# An antibody Fv against a nuclear transport factor 2 family protein

Our target was a nuclear transport factor 2 family protein from a Deltaproteobacteria bacterium.

Target sequence: MSAHEELKRATDQILAAASKGDFGPLVTALDDEVEVFSEDVPYRFDGRESYLAFLQIAAAGAESTTISFHQSSCRAISETTGVINSYHRLAATPKGGGMPRVQCGRTTLVLAKRGSQWKIVSAHFSPLPKE

Starting Fv, numbered sequentially along each chain: VH: QVQLQQSGADLVRPGASVKLSCTASGFTFKDYSMHWVKQRPEQGLEWIGRILPDNGKTKYAPKFQDKATLTADTSSNTAYLQLSSLTSEDTAVYYCGRNYFLDSWGQGTTLTVSS VL: DIVMTQSQKLMSTSVGDRVSITCKASQIIGYQLAWYQQKPGQSPKPLIYLASKRFTGVPDRFTGSGSGTDFTLTINNVQSDDLADYFCLQLDSFPFTFGAGTKLELK

In silico complex, binder last:
């Protein structure tokens, strides 16, 4: 299996699960030293533990959360490095009911192959410009 | 509701070992790091270490490296702090805390080391 | 280890005042700073994480600010229920380290 095919398989699993509200594959794929720019805070997260803890606090305010990805591109730049670019749509239903909140944006993931596994080493989430 | 219920106060002799417990409810225990903090009036709050319950991986503050052992049992949703070779310096209140940001704290366990 | 300095050990105030509690790190920690409140006989209660974000349920009269090495917890319109010890905690590097605390009391 080529590096491109491996990378695409690994990332397709992550993205498909997230679209159904299952973030387990994403969490498993985060490198211990991942760096993340999130839409929700102005500051970079340094490391898996701090980013995961932030996500867990943020998720506690929602009944459900899903993220769908659209027009994804997958590029294996080398045998061990790959980049995913996509548009995302985050939908979160508040606790207690009401209209889901929808946020659309752009996603870049950088992955590195660690042994036999592709790990997310950098992620960038930014909002779409408003009209 | 997130809860961390710690074991009751304990009185132990110097040189002994003790195992303090912290039982979690209201969240998926294996998905959250568990931290331990020591508090003494004159020395304040000291971070002891943390454990990742899903794989057992630990980090310790250097001063507790040879004093403390952290374990976790996902079947009972319980984190443990074992303290060995107890001395009067180990007399303190011990807290467990959930997650990287310590967003939930147990009620504390008072440990007294006395002859 | 990163040393967290809370230069004021005791601060006296009145109900309705604004109080600022400071915390200084011995090296740059970015925004990896949390604040906790502790009353006698109780466990610490979380107030602020990432220097400025409130934990769920924390009143908005508590605000955190700062980055790098210098951080401030501001309590607007102090209430009698706010009389407690306040600790900062750096979460940038292991071992995590606490400030020595600032006690807030009424005049």
């Amino acid at each position: 299996m080529s590096a491109h095919e491996e990378l695409k398989r690994a990332t397709d699993q992550i993205l498909a699960a997230a679209s159904k509200g299952d973030f387990g594959p994403l969490v498993t794929a985060l490198d211990d030293e991942v760096e993340v720019f999130s839409e929700d805070v102005p500051y970079r997260f340094d490391g898996r533990e701090s980013y995961l803890a932030f996500l867990q606090i943020a998720a506690a305010g929602a009944e459900s959360t899903t993220i769908s990805f659209h027009q994804s591109s997958c590029r294996a730049i080398s045998e061990t490095t790959g980049v995913i670019n996509s548009y995302h749509r985050l939908a979160a239903t508040p606790k207690g009911g009401g209209m889901p909140r929808v946020q659309c944006g752009r996603t870049t993931l950088v992955l590195a192959k660690r042994g036999s596994q592709w790990k997310i080493v950098s992620a960038h989430f930014s909002p779409l410009p408003k009209e | 509701q997130v809860q961390l219920q710690q074991s009751g106060a304990d009185l132990v002799r110097p040189g002994a070992s003790v195992k303090l417990s912290c039982t979690a409810s209201g969240f998926t225990f294996k998905d959250y790091s568990m931290h331990w903090v020591k508090q003494r009036p004159e020395q304040g709050l000291e971070w002891i270490g943390r454990i990742l319950p899903d794989n057992g991986k630990t980090k310790y503050a250097p001063k507790f490296q040879d004093k403390a052992t952290l374990t976790a049992d996902t079947s009972s949703n319980t984190a443990y702090l074992q303290l060995s070779s107890l001395t009067s310096e180990d007399t303190a209140v011990y807290y467990c805390g959930r997650n990287y940001f310590l967003d939930s704290w147990g009620q504390g366990t008072t440990l007294t080391v006395s002859s | 280890d990163i040393v967290m300095t809370q230069s004021q050990k005791l601060m006296s105030t009145s109900v309705g005042d604004r109080v600022s509690i400071t915390c200084k790190a011995s090296q740059i920690i970015g925004y990896q700073l949390a604040w906790y409140q502790q009353k006698p006989g109780q466990s610490p209660k979380p107030l602020i994480y990432l220097a400025s974000k409130r934990f769920t349920g924390v009143p908005d009269r508590f605000t955190g600010s700062g980055s790098g090495t210098d951080f401030t917890l501001t309590i607007n319109n102090v209430q009698s229920d706010d009389l407690a010890d306040y600790f900062c905690l750096q979460l940038d590097s292991f071992p995590f380290t606490f400030g020595a605390g600032t006690k807030l009391e009424l005049k």

Every structure here was predicted, and every binding outcome was computed from those structures rather than measured.

## The light chain loops

We begin with two mutations together, VL Y31W and VL D92K. The tyrosine rested against target Y43, while the aspartate had no steady partner. The pair was predicted to be helpful, and this variant became the best design so far.

The tryptophan stayed on target Y43, and the lysine just reached target D46. A broader ring may have helped, as may a positive charge near an acidic residue, but we cannot separate the two.

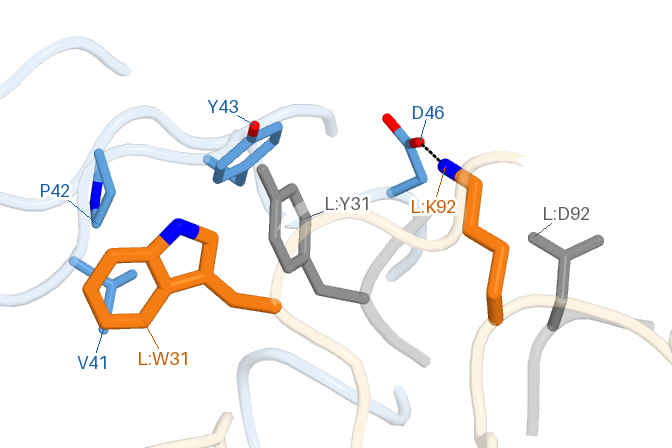
VL Y31W and VL D92K near target Y43 and D46, with old side chains gray, new ones orange and target residues blue. Only one of the repeated predictions is pictured each time, with dashes for its possible hydrogen bonds; only those that persist from model to model count as bonds in the text.

## The heavy chain around target E49

Now cross to CDR-H2, where VH L52K replaced a leucine that grazed target E49. This variant was a poorer predicted binder.

The lysine only brushed target D32 and E49, although VH S33 gained a hydrogen bond to E49. Perhaps the new charge lost some of its surrounding water without a salt bridge to repay the cost.

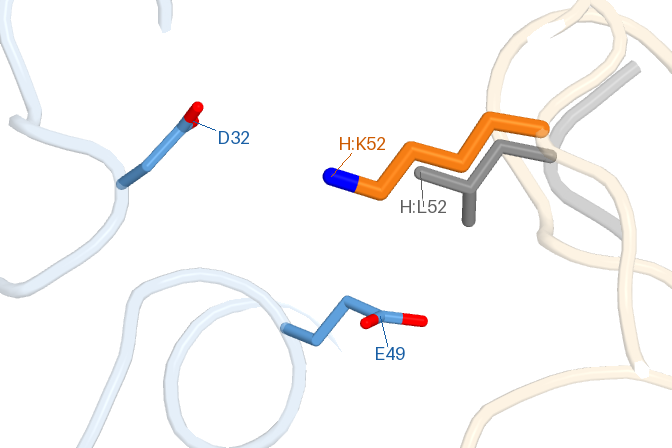
VH L52K beside target D32 and E49.

In CDR-H3, VH Y100S removed a ring that lay against target E49 and S50. By the score, the result was inferior.

The serine hydrogen-bonded to target E49, and VH R50 settled against that glutamate. However, VH N99 lost its hydrogen bond to target Q56, and VL K53 left target F54. A small polar group apparently could not replace the ring's packing.

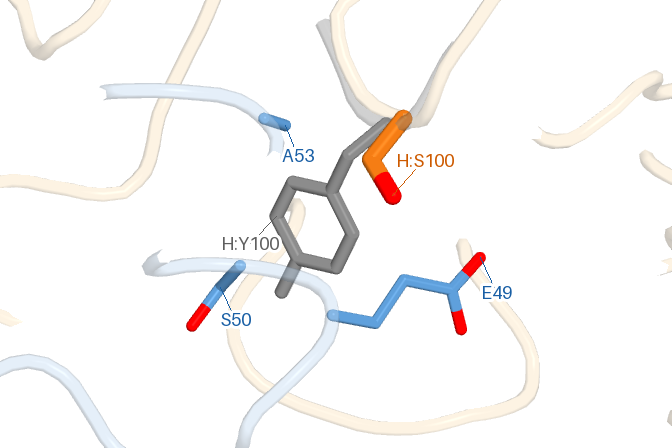
VH Y100S with target E49, S50 and A53.

Next came VH L52I with VL K92L. The original leucine lightly touched target E49, as the lysine did target D46. Together, the mutations were predicted to be harmful.

The isoleucine kept a marginal contact with target E49, while VL L92 found no steady partner. Losing the positive charge near target D46 is a plausible explanation, though the isoleucine's different branching could also have mattered.

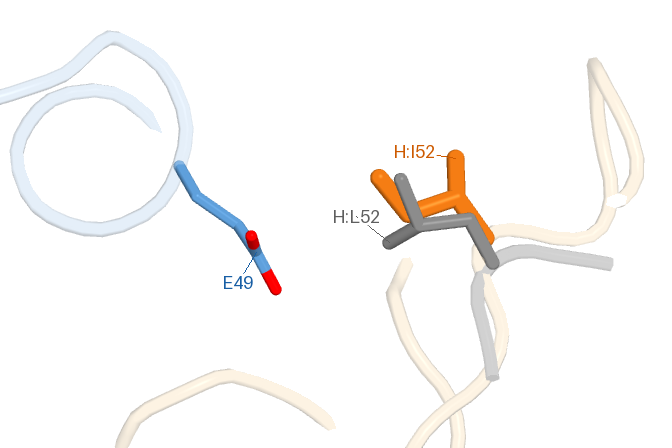
VH L52I next to target E49.

Consider VH Y100F, which took only the hydroxyl from the ring lying on target E49 and S50. This was a better predicted binder, and the mutation was carried forward.

The phenylalanine covered the same residues, and VH D31 gained contact with target V27. Set beside the serine variant, this suggests that the ring was the useful part, and that the hydroxyl may have been costly to bury.

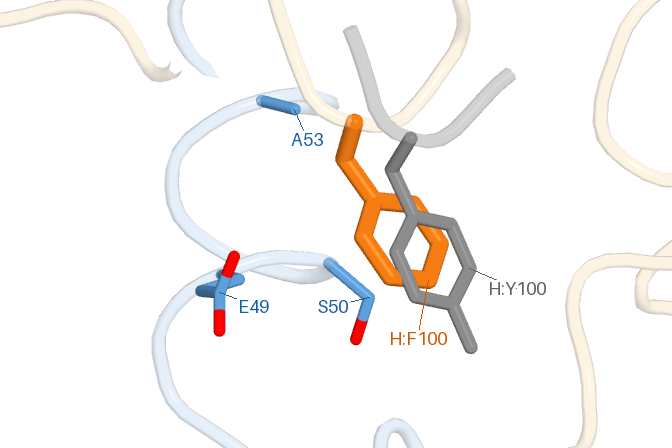
VH Y100F against target E49, S50 and A53.

The following variant combined VH R50H with VH F100Y. The arginine formed a salt bridge with target E49, and the phenylalanine sat on target E49 and S50. It was inferior by the score to the best design so far.

The tyrosine kept the ring's contacts, but the shorter, mostly neutral histidine made no lasting contact. Losing the salt bridge probably hurt, although restoring the hydroxyl could explain a decline by itself.

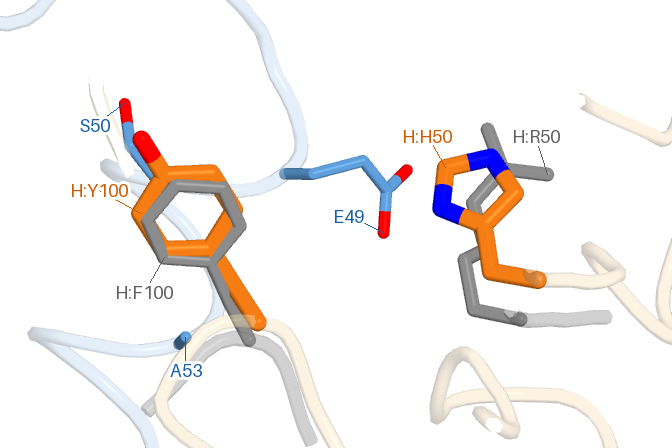
VH R50H and VH F100Y near target E49, S50 and A53.

## Along the target helix

What about VH F101W? The phenylalanine nestled against target A53, F54 and I57, a hydrophobic patch on the helix. Enlarging it was predicted to be harmful.

The tryptophan kept target A53 and I57 and hydrogen-bonded to the backbone of target S50, but lost F54. Elsewhere, VL W31 traded target P42 for R44, VL K92 formed a salt bridge with target D46, and VH D31 left target V27. The bulkier ring may have shifted the whole fit, at a cost the new polar contacts did not cover.

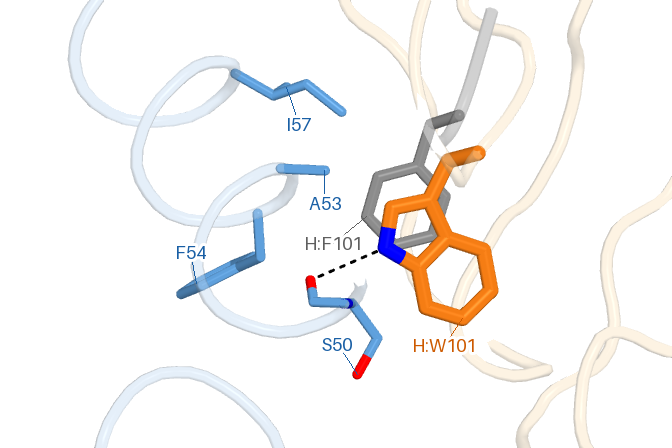
VH F101W among target S50, A53, F54 and I57.

VH S33L and VH K57T changed a serine that skimmed target E49 and a lysine that skimmed target D32. This variant was a far poorer predicted binder.

The leucine pressed against target E49, the threonine had no steady contact, and VL L50 lost target F54. Crowding a charged glutamate with a greasy group may have been costly, and so may removing a positive charge near target D32.

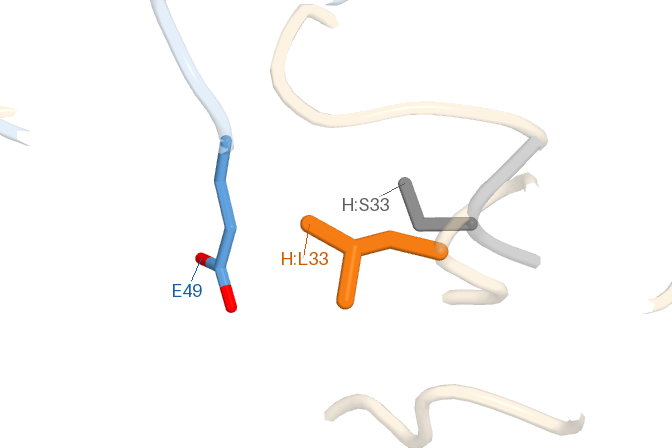
VH S33L beside target E49.

Farther along, we have VL Y49I with VL T56L. The framework tyrosine leaned on target I57, and the threonine lightly touched target I57 and G61. The pair was predicted to be harmless, with no real gain, and was not kept.

The isoleucine only grazed target I57, and the leucine brushed target A60 and G61. VL K53 also lost its contacts with target D40 and V41. Either those contacts mattered little, or the two mutations offset each other.

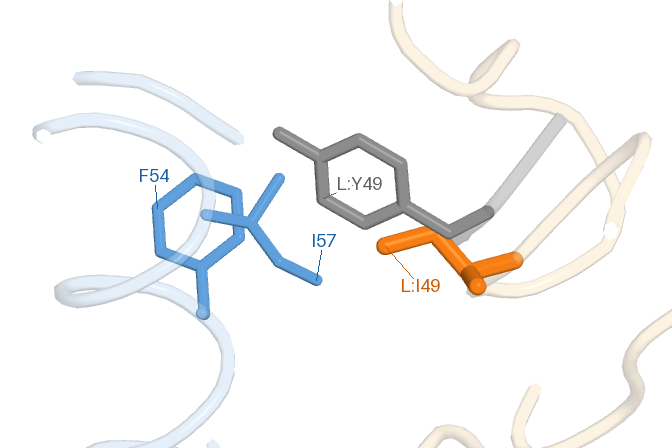
VL Y49I near target F54 and I57.

Turn to CDR-H1 for VH D31I and VH Y32H. The aspartate sat near the like charge of target D22, touched target V27 and hydrogen-bonded to the backbone of target G24. Its own backbone bonded to target Q56, on which the tyrosine rested. The score placed this variant as inferior.

The histidine kept the contact with target Q56 and added a hydrogen bond, but the isoleucine scarcely reached target L52 and Q56. VH N99 lost its bond to Q56, and VL L50 and VL K53 both left target F54. These losses seem to have outweighed any relief of charge repulsion.

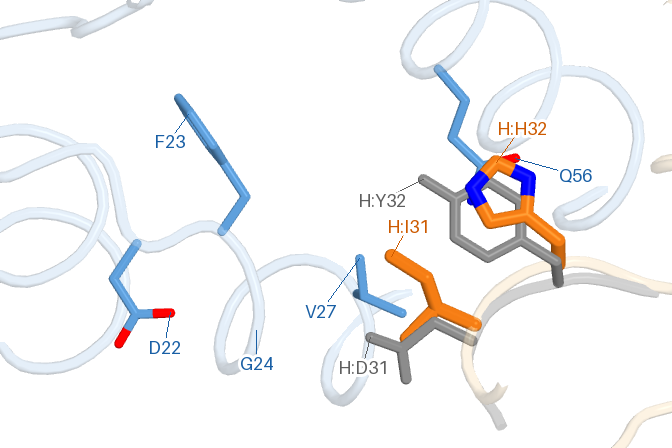
VH D31I and VH Y32H with target D22, G24, V27 and Q56.

VH F101W then appeared alongside VL L50V. The phenylalanine contacted target A53, F54 and I57, and the leucine spanned target F45 and F54. The combination was predicted to be harmful.

The tryptophan again bonded to the backbone of target S50 and kept A53 and I57, while the valine held only target F45. Neither reached target F54, which may explain the decline. Since the tryptophan was unfavorable alone, the valine's share remained unclear.

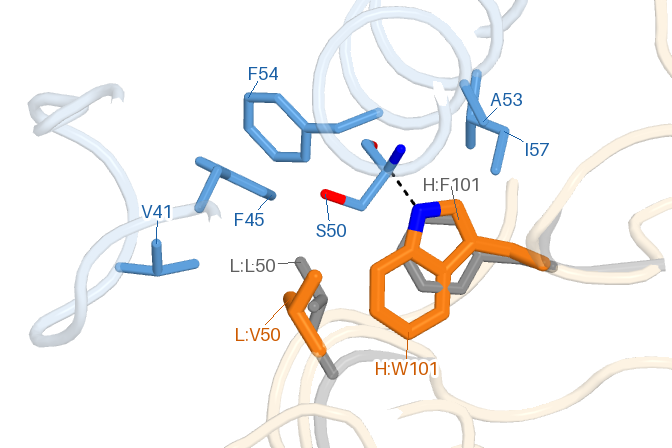
VH F101W and VL L50V around target F45, S50, A53, F54 and I57.

## The target's Y43 loop and the helix around I57

Next, VH D103E came with VL W31H. The aspartate lay against target I57, and the tryptophan covered target P42 and Y43. This variant was superior by the score, so both mutations entered the best design so far.

The glutamate still touched target I57, the histidine kept only target Y43, and VL K92 gained a salt bridge with target D46. VH D31 moved away from the like charge of target D22 but lost V27, and VH N99 lost target A53. Better charge pairing may have contributed, but the VH F101W variants showed the same charge changes, so these contacts cannot fully explain the gain.

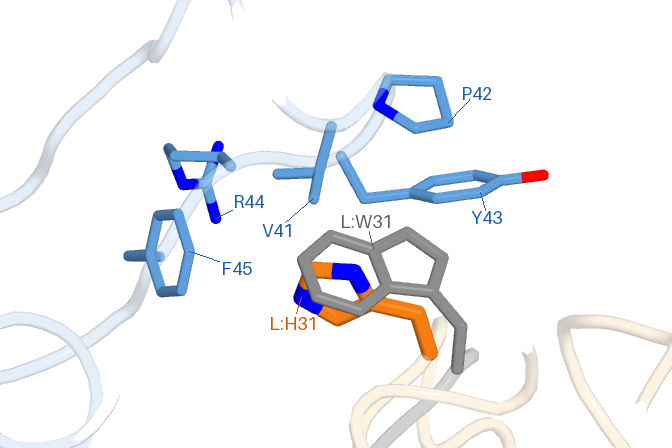
VL W31H beside the target loop from V41 to F45.

On that background, VH Y32L and VL Y49I replaced tyrosines resting on target Q56 and I57, respectively. What emerged was a poorer predicted binder.

The leucine contacted target L52 and Q56, while the isoleucine hardly met target I57. VH D31 gained a salt bridge with target R48, but VL K92 lost its bridge to target D46, and VL S67 lost its hydrogen bond and packing with target Y43. We might suspect VH Y32L, since VL Y49I was tolerated earlier, but that was in different company.

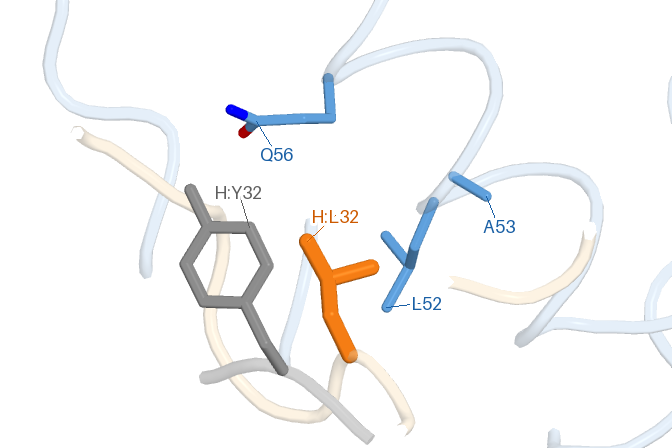
VH Y32L near target L52, A53 and Q56.

Now take VH F101V with VL Y49N. Here the phenylalanine lay on target A53 and F54, and the tyrosine on target I57. These mutations were predicted to be harmful.

The valine contacted target I57 instead, which the asparagine only grazed. VL K53 lost target V41 and F54, and VL S67 lost its hydrogen bond to target Y43. The smaller side chains probably left the hydrophobic patch underfilled.

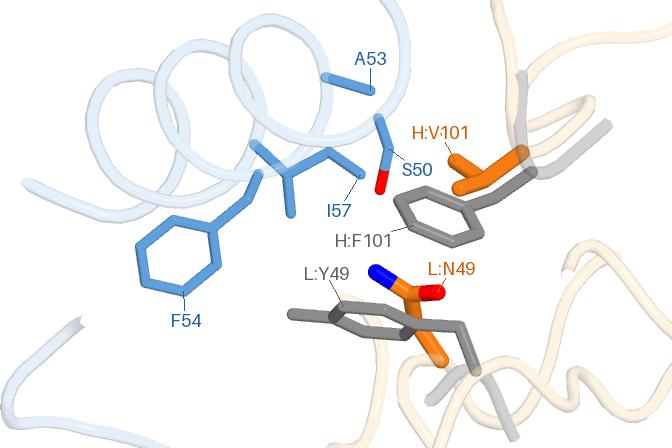
VH F101V and VL Y49N with target A53, F54 and I57.

## Across the helix face, from E49 to I57

VH R50T and VL F55Y changed the arginine paired with target E49 and a phenylalanine at the fringe of target I57. By the score, this variant was far inferior.

The prediction could not place the antibody reliably, so there were no new contacts to read. Loss of the salt bridge is the likelier cause and would fit the VH R50H variant, although neither variant changed the arginine alone.

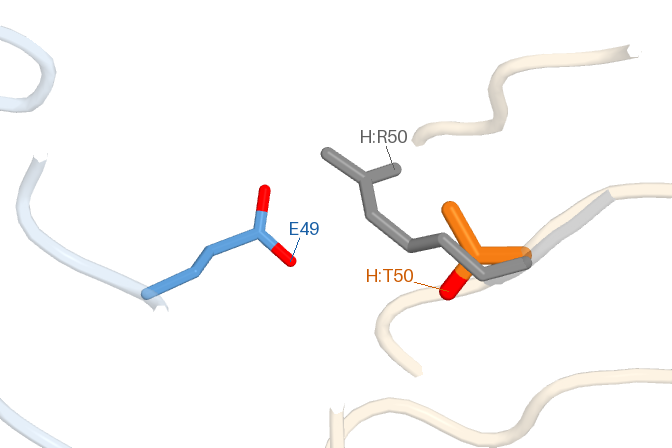
VH R50T near target E49, with the variant laid onto the earlier design's pose.

In another pairing, VH N99T replaced an asparagine hydrogen-bonded to target Q56, and VL K53I replaced a lysine lying across target V41 and F54. The result was a poorer predicted binder.

The threonine merely brushed target A53 and Q56, and the isoleucine kept only target V41. VH L52 gained packing on target E49, but VH D31 lost its backbone bond to target Q56, and VL L50 lost target F54. Both replacements branch close to the backbone and may have lacked the necessary reach.

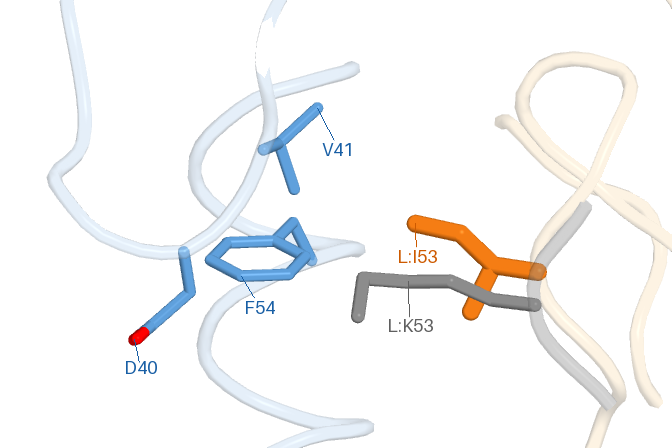
VL K53I beside target D40, V41 and F54.

VH S33K and VH F101L altered the serine at the edge of target E49 and the ring on target A53 and F54. The pair was predicted to be very harmful.

No dependable binding arrangement emerged, so contacts cannot explain the result. A lysine near a glutamate might look attractive, but both variants that enlarged VH S33 fared much worse, hinting at limited room. Losing the ring could also have been responsible.

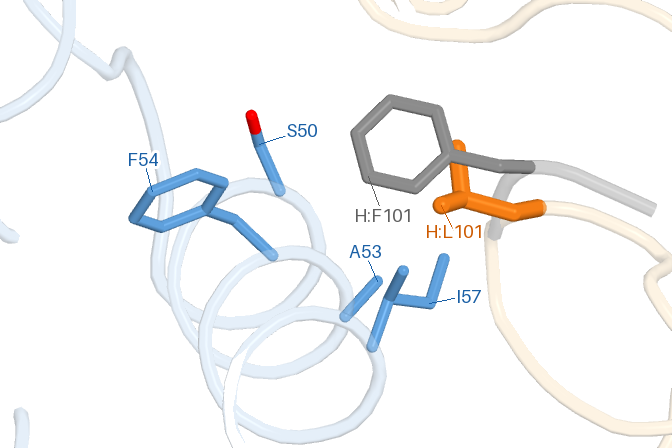
VH F101L with target S50, A53, F54 and I57.

## The interface as a whole

The best design overall carried VH Y100F, VH D103E, VL Y31H (by way of tryptophan) and VL D92K. It was a far better predicted binder than the start, with a confidently modelled interface.

Final Fv: VH: QVQLQQSGADLVRPGASVKLSCTASGFTFKDYSMHWVKQRPEQGLEWIGRILPDNGKTKYAPKFQDKATLTADTSSNTAYLQLSSLTSEDTAVYYCGRNFFLESWGQGTTLTVSS VL: DIVMTQSQKLMSTSVGDRVSITCKASQIIGHQLAWYQQKPGQSPKPLIYLASKRFTGVPDRFTGSGSGTDFTLTINNVQSDDLADYFCLQLKSFPFTFGAGTKLELK

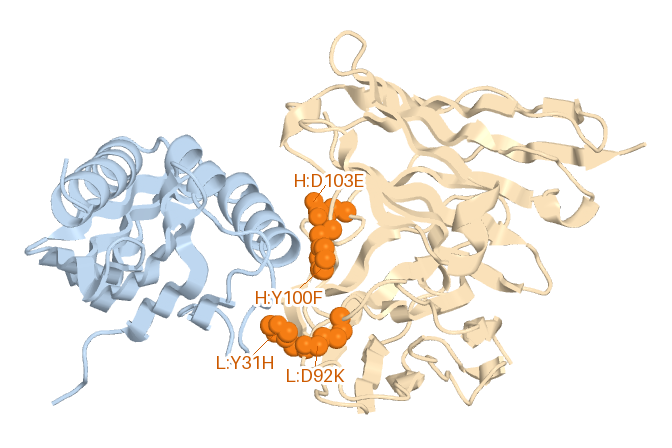
The final complex, with the target pale blue, the binder pale orange and side chains that differ from the start as orange spheres.

So what did this target want? Along its helix, the predictions favored phenylalanine at VH 100, over target E49 and S50, and at VH 101, against target A53 and F54. These were the clearest lessons, because single mutations supported them.

The remaining preferences came largely from paired mutations and were less certain. The favored design met target E49 and D46 with long, positive side chains, VH R50 and VL K92, and kept VH S33 small. It held target Q56 with VH N99, the VH Y32 ring and the VH D31 backbone. VL L50 and VL K53 reached target F54, VL H31 and VL S67 met target Y43, and VH E103 and VL Y49 lay on target I57.

The predictions argued against serine or tyrosine at VH 100, tryptophan at VH 101 and lysine at VH 52. More tentatively, they disfavored shrinking VH F101, enlarging VH S33 or replacing VH R50. They generally favored keeping the close fit along the helix over trading it for a new hydrogen bond.